The target was a polyketide cyclase from a Gemmatimonadota bacterium, possibly a single domain of the full protein.

Target sequence: MATVRHSDSIFIQRAVADVFAYMDDVRLEHEWQPNLRDAEQEPPGAAAVGTRRHYVTDFMGRPVKNSYEVKTYEPNQRVVLESMPDSTVTATNEILWASEGTGTRVTMSVEGKPKGVLRFVPGAVLETAFREQMKESLSLLKQRLESEA

The site combined a helical stretch of the target, from R119 to E136, with strand and loop residues around P34 to R37 and D58 to R62. The binder was a 71-residue miniprotein with two helices.

Starting binder: NDDDADEAFRRARSIRQLIRIFILAIRDAIEKQKKAKKKGKDTKKTRRRFIRKIRRIVLVLLLLLLYYLFP

Modelled complex:
Amino acid sequence: MATVRHSDSIFIQRAVADVFAYMDDVRLEHEWQPNLRDAEQEPPGAAAVGTRRHYVTDFMGRPVKNSYEVKTYEPNQRVVLESMPDSTVTATNEILWASEGTGTRVTMSVEGKPKGVLRFVPGAVLETAFREQMKESLSLLKQRLESEA
Amino acid sequence: NDDDADEAFRRARSIRQLIRIFILAIRDAIEKQKKAKKKGKDTKKTRRRFIRKIRRIVLVLLLLLLYYLFP
Repeated sequence: MATVRHSDSIFIQRAVADVFAYMDDVRLEHEWQPNLRDAEQEPPGAAAVGTRRHYVTDFMGRPVKNSYEVKTYEPNQRVVLESMPDSTVTATNEILWASEGTGTRVTMSVEGKPKGVLRFVPGAVLETAFREQMKESLSLLKQRLESEA
Repeated sequence: NDDDADEAFRRARSIRQLIRIFILAIRDAIEKQKKAKKKGKDTKKTRRRFIRKIRRIVLVLLLLLLYYLFP
């Protein structure tokens, strides 16, 4: 099964610090991440390299737990998360923030490989699912940040 | 009882999302095949691969729907 890779970006008419602060707050992540039921950070408080983030998402009507570890943490610039071994995919997620005019260009990237039963899902379907979820997340993110000036 | 209604709602939403993703994957495959035909790259071999891809996507969708309908 080939590795799924996808990258997408969006322009948000808000300062980088505002965009980063919103995206980096796990308590607010459910507002822009589809199907997110719960998100916790360990340890609580400010994130850093080694911080773990534990997510519970809806998948086919069932709660699925996936955890990530922060591998790179550069406030207002770059965050890299890697999946923990118990995840349904082996995945690396990268988020980049860059000033663009008076706003922010947010670029999200995923590189992942399905595990377990997901290996039987056609690759085209998995690729479509990753793409559509990322597209929806970025759209909701822009909507939330631009409507709450 | 409220918990049962919430679970049923989430299940229905998940099924609709699943169907949407499969339909989009099929549409993407069809569009790629249409582009290949316009560029003169449509061969007997590529058409066979396209048909197998579509059959697999539909088969997996049908199996998942049967799983949900006949627990």

All structures and effects described here were computed, not measured. Each trial changed binder residues in the best design so far, called the baseline, and was compared with it.

## Trial 1: F22->Y/Y68->F

In the first helix, F22 packed against target V125. In the second, Y68 lay on target M60 and hydrogen-bonded to its backbone. The variant ranked lower. Both new rings kept their packing and binder R11 reached target G61, but F68 had no hydroxyl for the hydrogen bond. That loss, or a polar group near V125, may have been responsible.

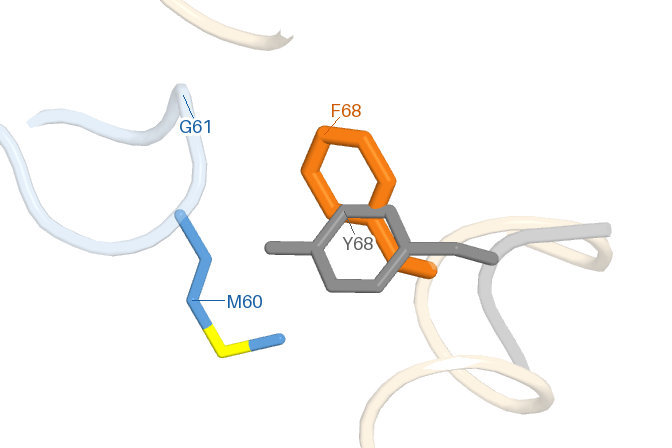
Y68->F beside target M60 and G61, with the old side chain gray, the new one orange and target residues blue. Here and below, any dashes link polar atoms that lie close in one sampled model; the description keeps to bonds found in a majority of the models.

## Trial 2: D2->I/A36->I

Neither D2 nor A36, both in the first helix, had a steady contact with the target. The ranking was essentially unchanged, and the starting design remained the baseline. Neither isoleucine engaged the target, so the added hydrophobic surface apparently had nothing to bury itself against.

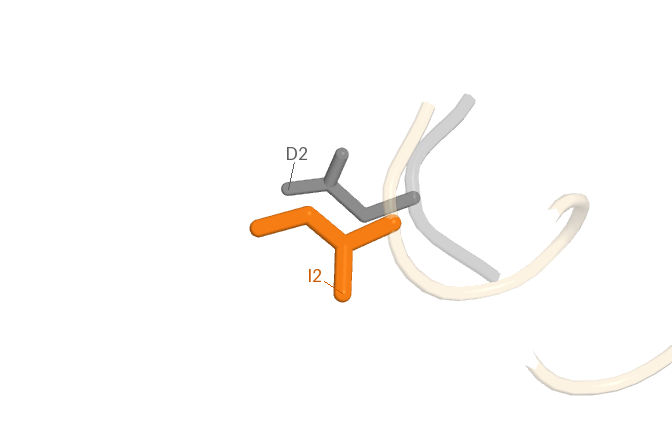
D2->I, with the old binder laid onto the new pose and no target residue close enough to draw.

## Trial 3: E7->D/F22->I

E7, early in the first helix, made no stable contact, while F22 rested on target V125. The modelled interface deteriorated sharply, and the binder could no longer be placed with confidence. Isoleucine may have covered V125 less well than a ring, and aspartate favors helices less than glutamate does, but the two effects could not be separated.

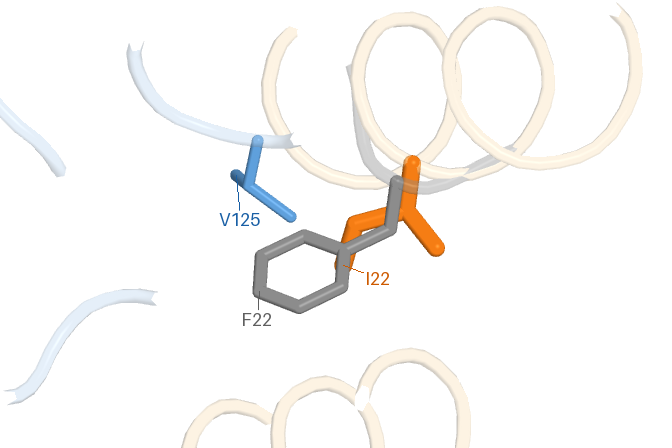
F22->I near target V125.

## Trial 4: L18->Y/L64->M

L18 in the first helix had no steady partner, and L64 in the second only grazed target M60. This variant ranked far higher and became the baseline.

Y18 packed on target F59 and M60 and hydrogen-bonded to Q133, while M64 settled against M60. Elsewhere, binder E7 formed a salt bridge with target R37, and binder R11 and I15 met G61, although binder I21 lost its contact with E132. Tyrosine plausibly suited this spot because its ring could cover nonpolar side chains while its hydroxyl reached a polar one. The flexible methionine may have contributed as well.

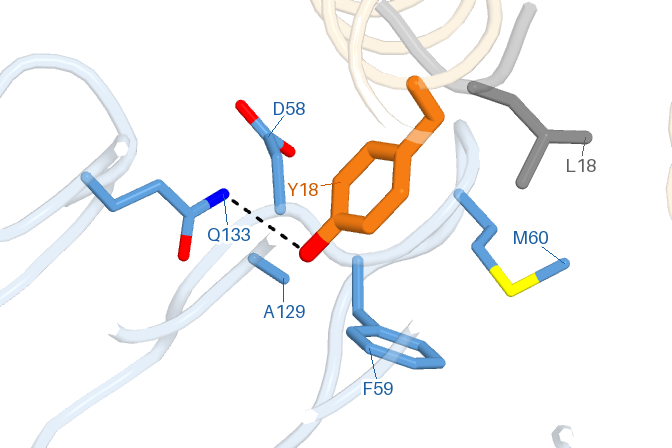
L18->Y among target D58, F59, M60, A129 and Q133.

## Trial 5: I21->F/L24->A

Both residues faced the target's helix, I21 touching T128 and A129, and L24 touching T128 and E132. The changes were predicted to weaken binding. F21 extended to E132 and Q133, but A24 scarcely reached T128. Binder R13 also lost its salt bridge with target D58, and binder I57 left V125. The larger ring apparently did not make up for the missing leucine, or itself nudged the binder out of position.

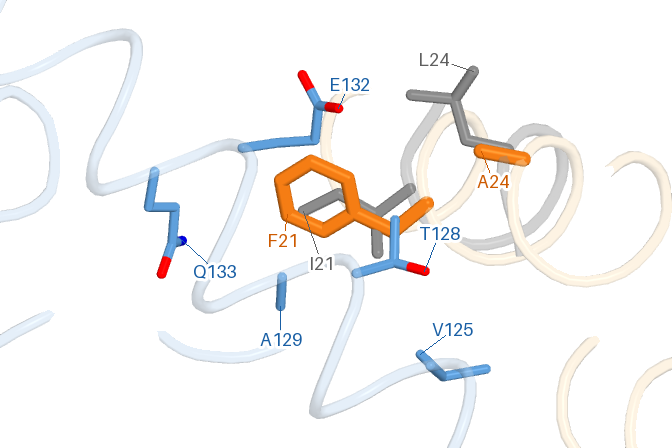
I21->F/L24->A opposite target V125, T128, A129, E132 and Q133.

## Trial 6: Y18->V/V60->M

Y18 linked target F59, M60 and Q133, and V60 in the second helix sat on target P122. The design ranked much lower. V18 retained only target M60, while the new methionine touched V121 and P122. Binder R11 and I15 left target G61, and the bridge from binder R13 to D58 disappeared. Valine was probably too short to replace the ring, and the methionine may have added crowding.

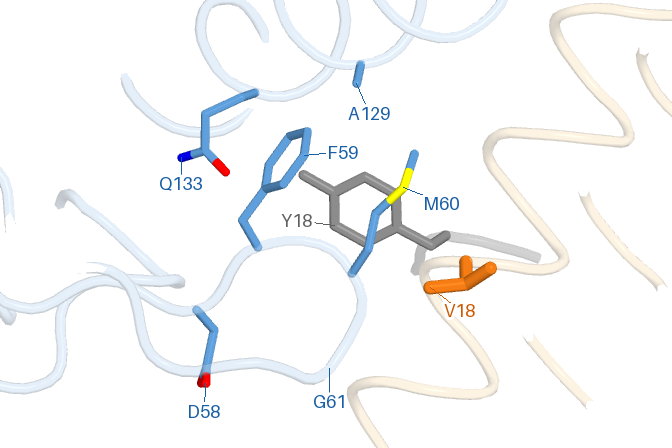
Y18->V with target D58, F59, M60, G61, A129 and Q133.

## Trial 7: D3->T/I23->G

D3 and I23 lay in the first helix without lasting target contacts. Predicted binding weakened greatly. The replacements made no contacts either, yet binder R13 parted from target D58 and binder I15 from G61. Direct contacts at the changed positions did not explain the result. Glycine may have destabilized the middle of the helix, or removed packing within the binder.

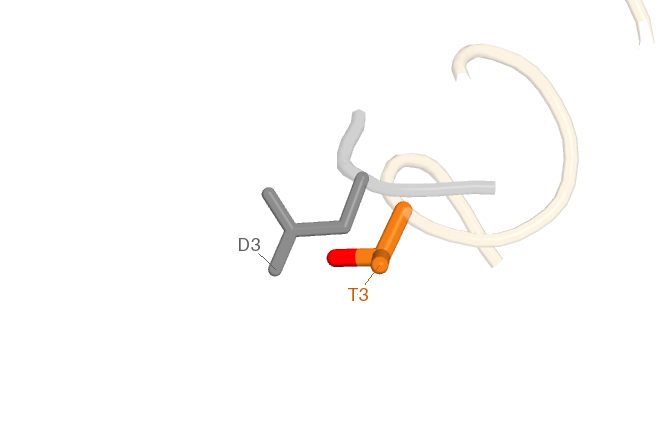
D3->T, with no target residue near enough to be shown.

## Trial 8: S14->G/Y68->L

S14 in the first helix hydrogen-bonded to the backbone of target G61. Y68 had no steady contact in this baseline. The modelled interface deteriorated markedly. L68 packed on target M60, but G14 merely brushed it. Binder I15 lost target G61, F22 lost M60, and Y18 lost its bond to Q133. The serine may have been holding its helix in register with the target loop.

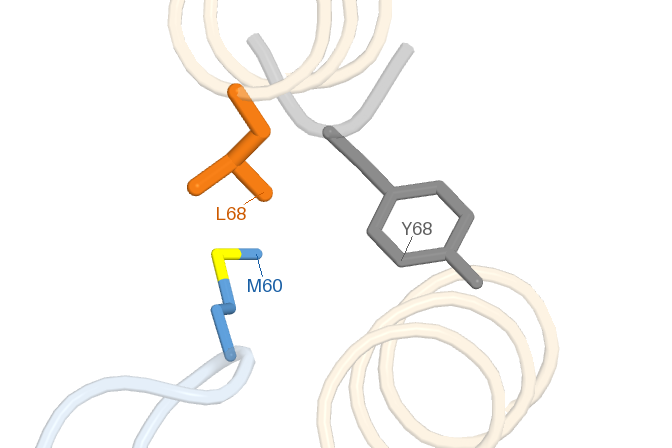
Y68->L next to target M60.

## Trial 9: D2->I/Y18->V

D2 was away from the interface, whereas Y18 contacted target F59, M60 and Q133. The pair ranked lower than the baseline. I2 touched nothing, and V18 again kept only M60. Binder I15, F22 and A25 lost contacts with target G61, M60 and A124, respectively. Since D2->I had shown no apparent effect in trial 2, removing the tyrosine was the likely cause.

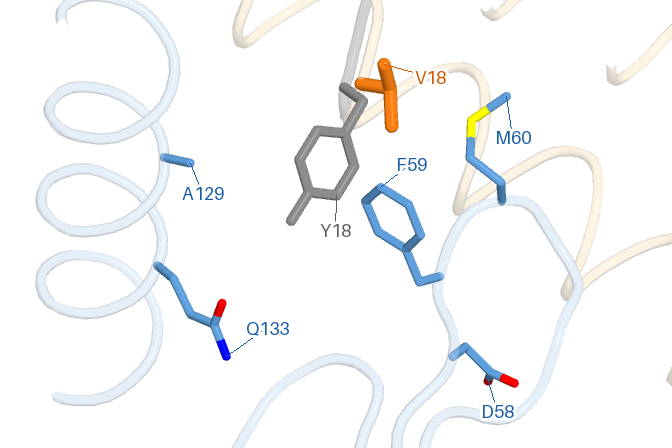
Y18->V facing target D58, F59, M60, A129 and Q133.

## Trial 10: D2->I/S14->G

Here the unengaged D2 was changed along with S14, the hydrogen-bond partner of target G61. A large loss of binding strength was predicted. G14 hardly touched G61, and binder I15, Y18 and F22 lost the same contacts as in trial 8. This repetition pointed to S14->G, which both removed a hydroxyl and probably loosened the helix.

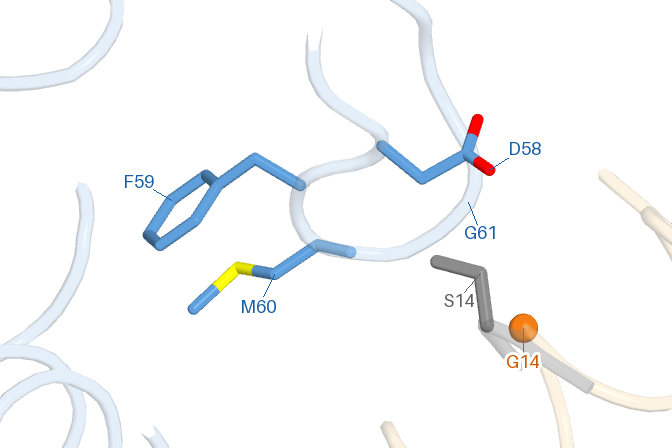
S14->G alongside target D58, F59, M60 and G61.

## Trial 11: Y18->F/R56->E

Y18 packed on target F59 and M60 and bonded to Q133. R56, in the second helix, lay against target P122 and hydrogen-bonded to the backbone of F120. The variant ranked far lower. F18 touched only M60 and E56 only P122, so both hydrogen bonds were gone. Phenylalanine lacks the hydroxyl, and glutamate cannot donate to a backbone carbonyl as arginine can. Either loss could have mattered.

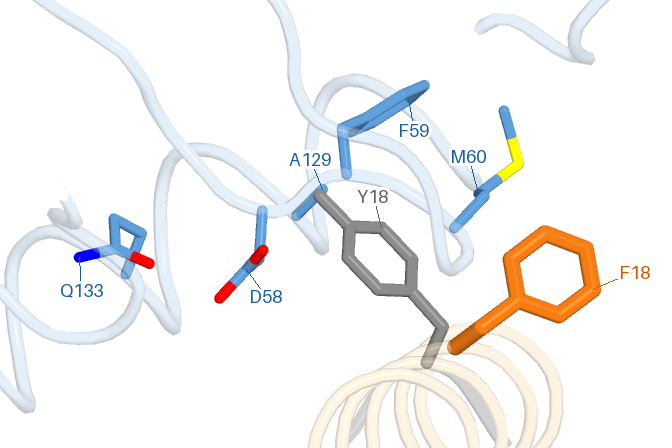
Y18->F amid target D58, F59, M60, A129 and Q133.

## Trial 12: R10->H/R20->H

In the first helix, R10 lightly touched target R37 and D58, and R20 formed a salt bridge with target E132. The modelled interface was about as good as before, and the baseline stayed. H10 packed on R37, while H20 had no steady partner. Either the salt bridge contributed little, or its loss was offset by removing a positive charge near R37.

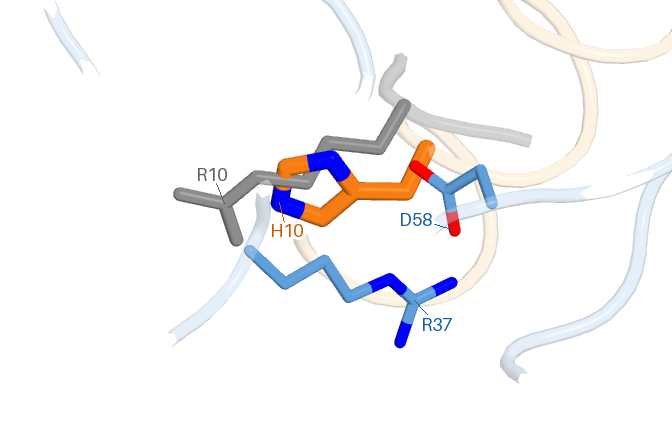
R10->H near target R37 and D58.

## Trial 13: Y18->V/R56->A

These changes involved both helices, with Y18 contacting target F59, M60 and Q133, and R56 contacting F120 and P122. They were predicted to weaken binding severely. V18 held only M60, and A56 lost the backbone bond and barely reached P122. The decline exceeded that with Y18->V in trial 9, suggesting that the arginine made its own contribution.

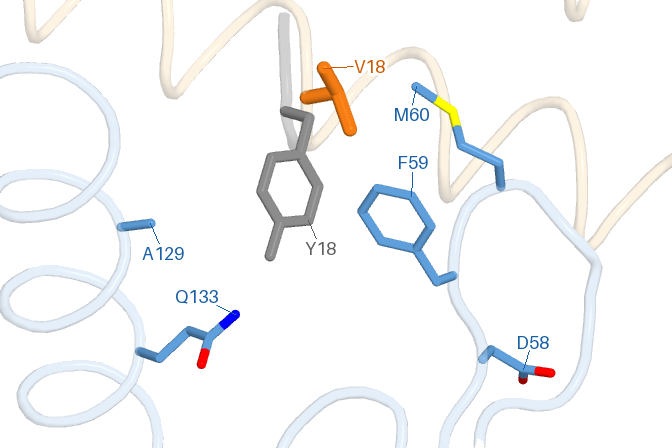
Y18->V set against target D58, F59, M60, A129 and Q133.

## Trial 14: Y18->V/R20->V

Y18 spanned target F59, M60 and Q133, and nearby R20 paired with E132. The result ranked far below the baseline. V18 kept only M60, and V20 made no stable contact. The lost salt bridge alone was an unconvincing reason for the steeper drop than in trial 9, given trial 12. Two closely spaced valines, which branch near the backbone, may also have weakened the helix.

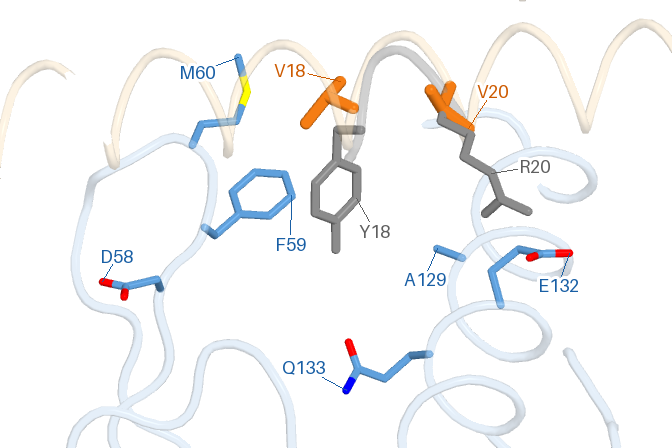
Y18->V/R20->V with target D58, F59, M60, A129, E132 and Q133.

## Trial 15: R20->A/V60->H

R20 bridged to target E132, and V60 packed on target P122. The modelled interface deteriorated badly, leaving no reliable binding position. Because the salt bridge had been lost without a net penalty in trial 12, suspicion fell on the histidine, which may have been too bulky and polar for the space beside P122.

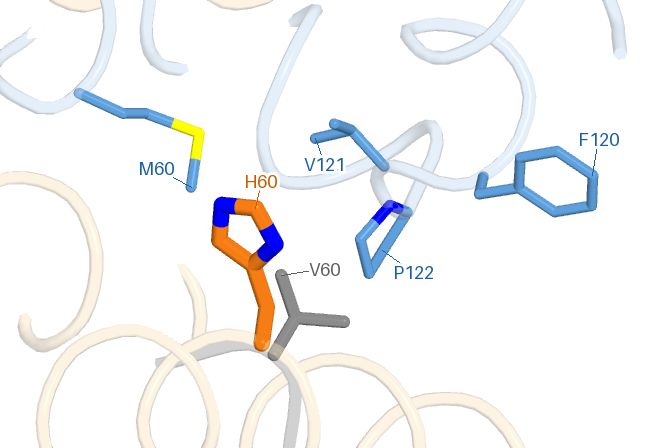
V60->H near target M60, F120, V121 and P122, with the variant laid onto the earlier design's pose.

## Trial 16: V60->K/Y67->F

Both positions were in the second helix, V60 on target P122 and Y67 packed against and hydrogen-bonded to target R62. The variant ranked much lower, and its placement was uncertain. Lysine would have brought a charge to a nonpolar contact, and phenylalanine could not keep the hydrogen bond. All three replacements of V60 were larger than valine, consistent with limited room, though none was tested alone.

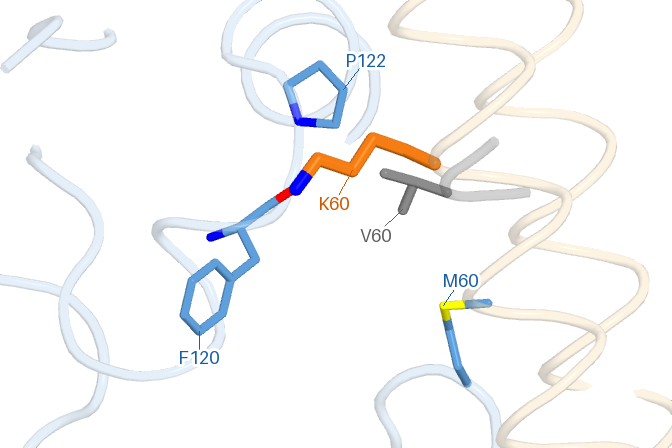
V60->K beside target M60, F120 and P122.

## Trial 17: R13->Q/I15->T

In the first helix, R13 hydrogen-bonded to the backbone of target P34 and formed a salt bridge with D58, while I15 packed on G61. Weaker binding was predicted. Q13 had no steady contact, T15 only skimmed G61, and binder A25 left target A124. Neutral glutamine could not replace the ion pair, and the smaller, polar threonine probably covered the loop less well.

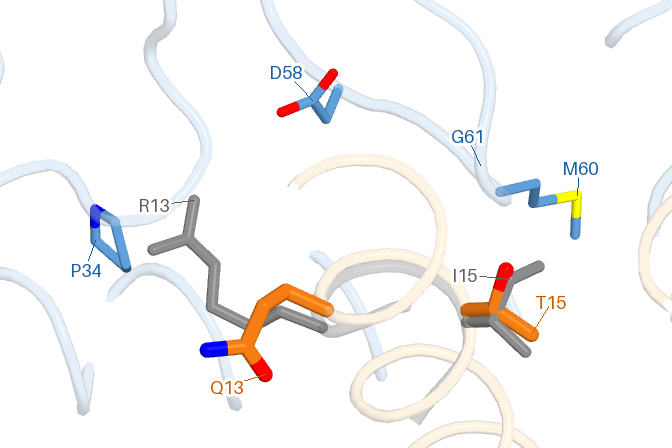
R13->Q/I15->T around target P34, D58, M60 and G61.

## Trial 18: D2->I/Y67->E

D2 had no target partner, and Y67 lay against target R62 and hydrogen-bonded to it. The modelled interface improved, and both changes were kept. E67 preserved the packing and formed a salt bridge with R62, while binder R11 gained a hydrogen bond to the backbone of target G61. Since I2 still touched nothing, the complementary charge was the likelier source of the gain.

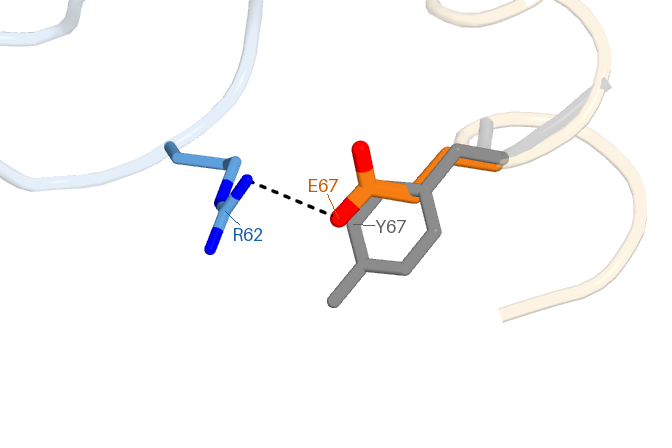
Y67->E next to target R62.

## What the target favors

The best design came from trial 18 and carried D2->I/L18->Y/L64->M/Y67->E. It ranked far higher than the start, with a confidently predicted interface.

Final binder: NIDDADEAFRRARSIRQYIRIFILAIRDAIEKQKKAKKKGKDTKKTRRRFIRKIRRIVLVLLLMLLEYLFP

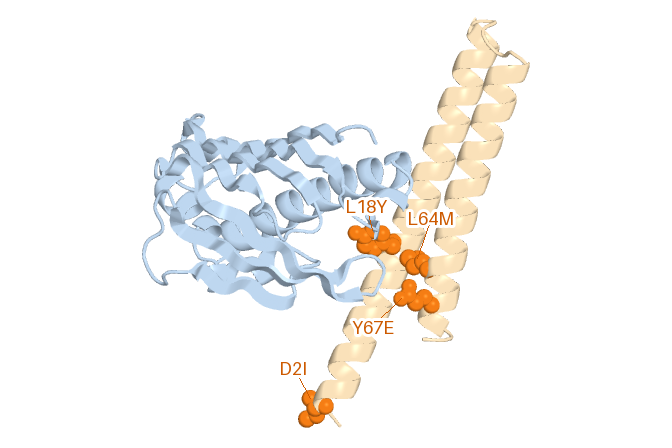
The final complex, with the target pale blue, the binder pale orange and side chains that differ from the start as orange spheres.

The predictions favored a hydrophobic center secured by hydrogen bonds. The best-supported features were tyrosine at binder position 18, spanning target F59, M60 and Q133, and serine at 14, bonded to the backbone of G61. Around them, binder I15 covered target G61, F22 and M64 met M60, and I21, F22, L24 and A25 lined the target's helix. Against target P122, the predictions favored a compact nonpolar residue at binder position 60 and an arginine at 56 able to reach the backbone of F120.

At the edge, an acidic residue at binder position 67 suited target R62. Binder E7 and D28 likewise paired with target R37 and R131, although their value was not isolated. Binder positions 2 and 36 appeared tolerant, as did histidines at 10 and 20 when introduced together.

The predictions argued against glycine within the first helix, replacing Y18 with valine or phenylalanine, and larger or charged side chains at binder position 60. They also disfavored variants that shortened R13, I15, F22, L24 or R56. Because changes came in pairs, these individual preferences remained inferences.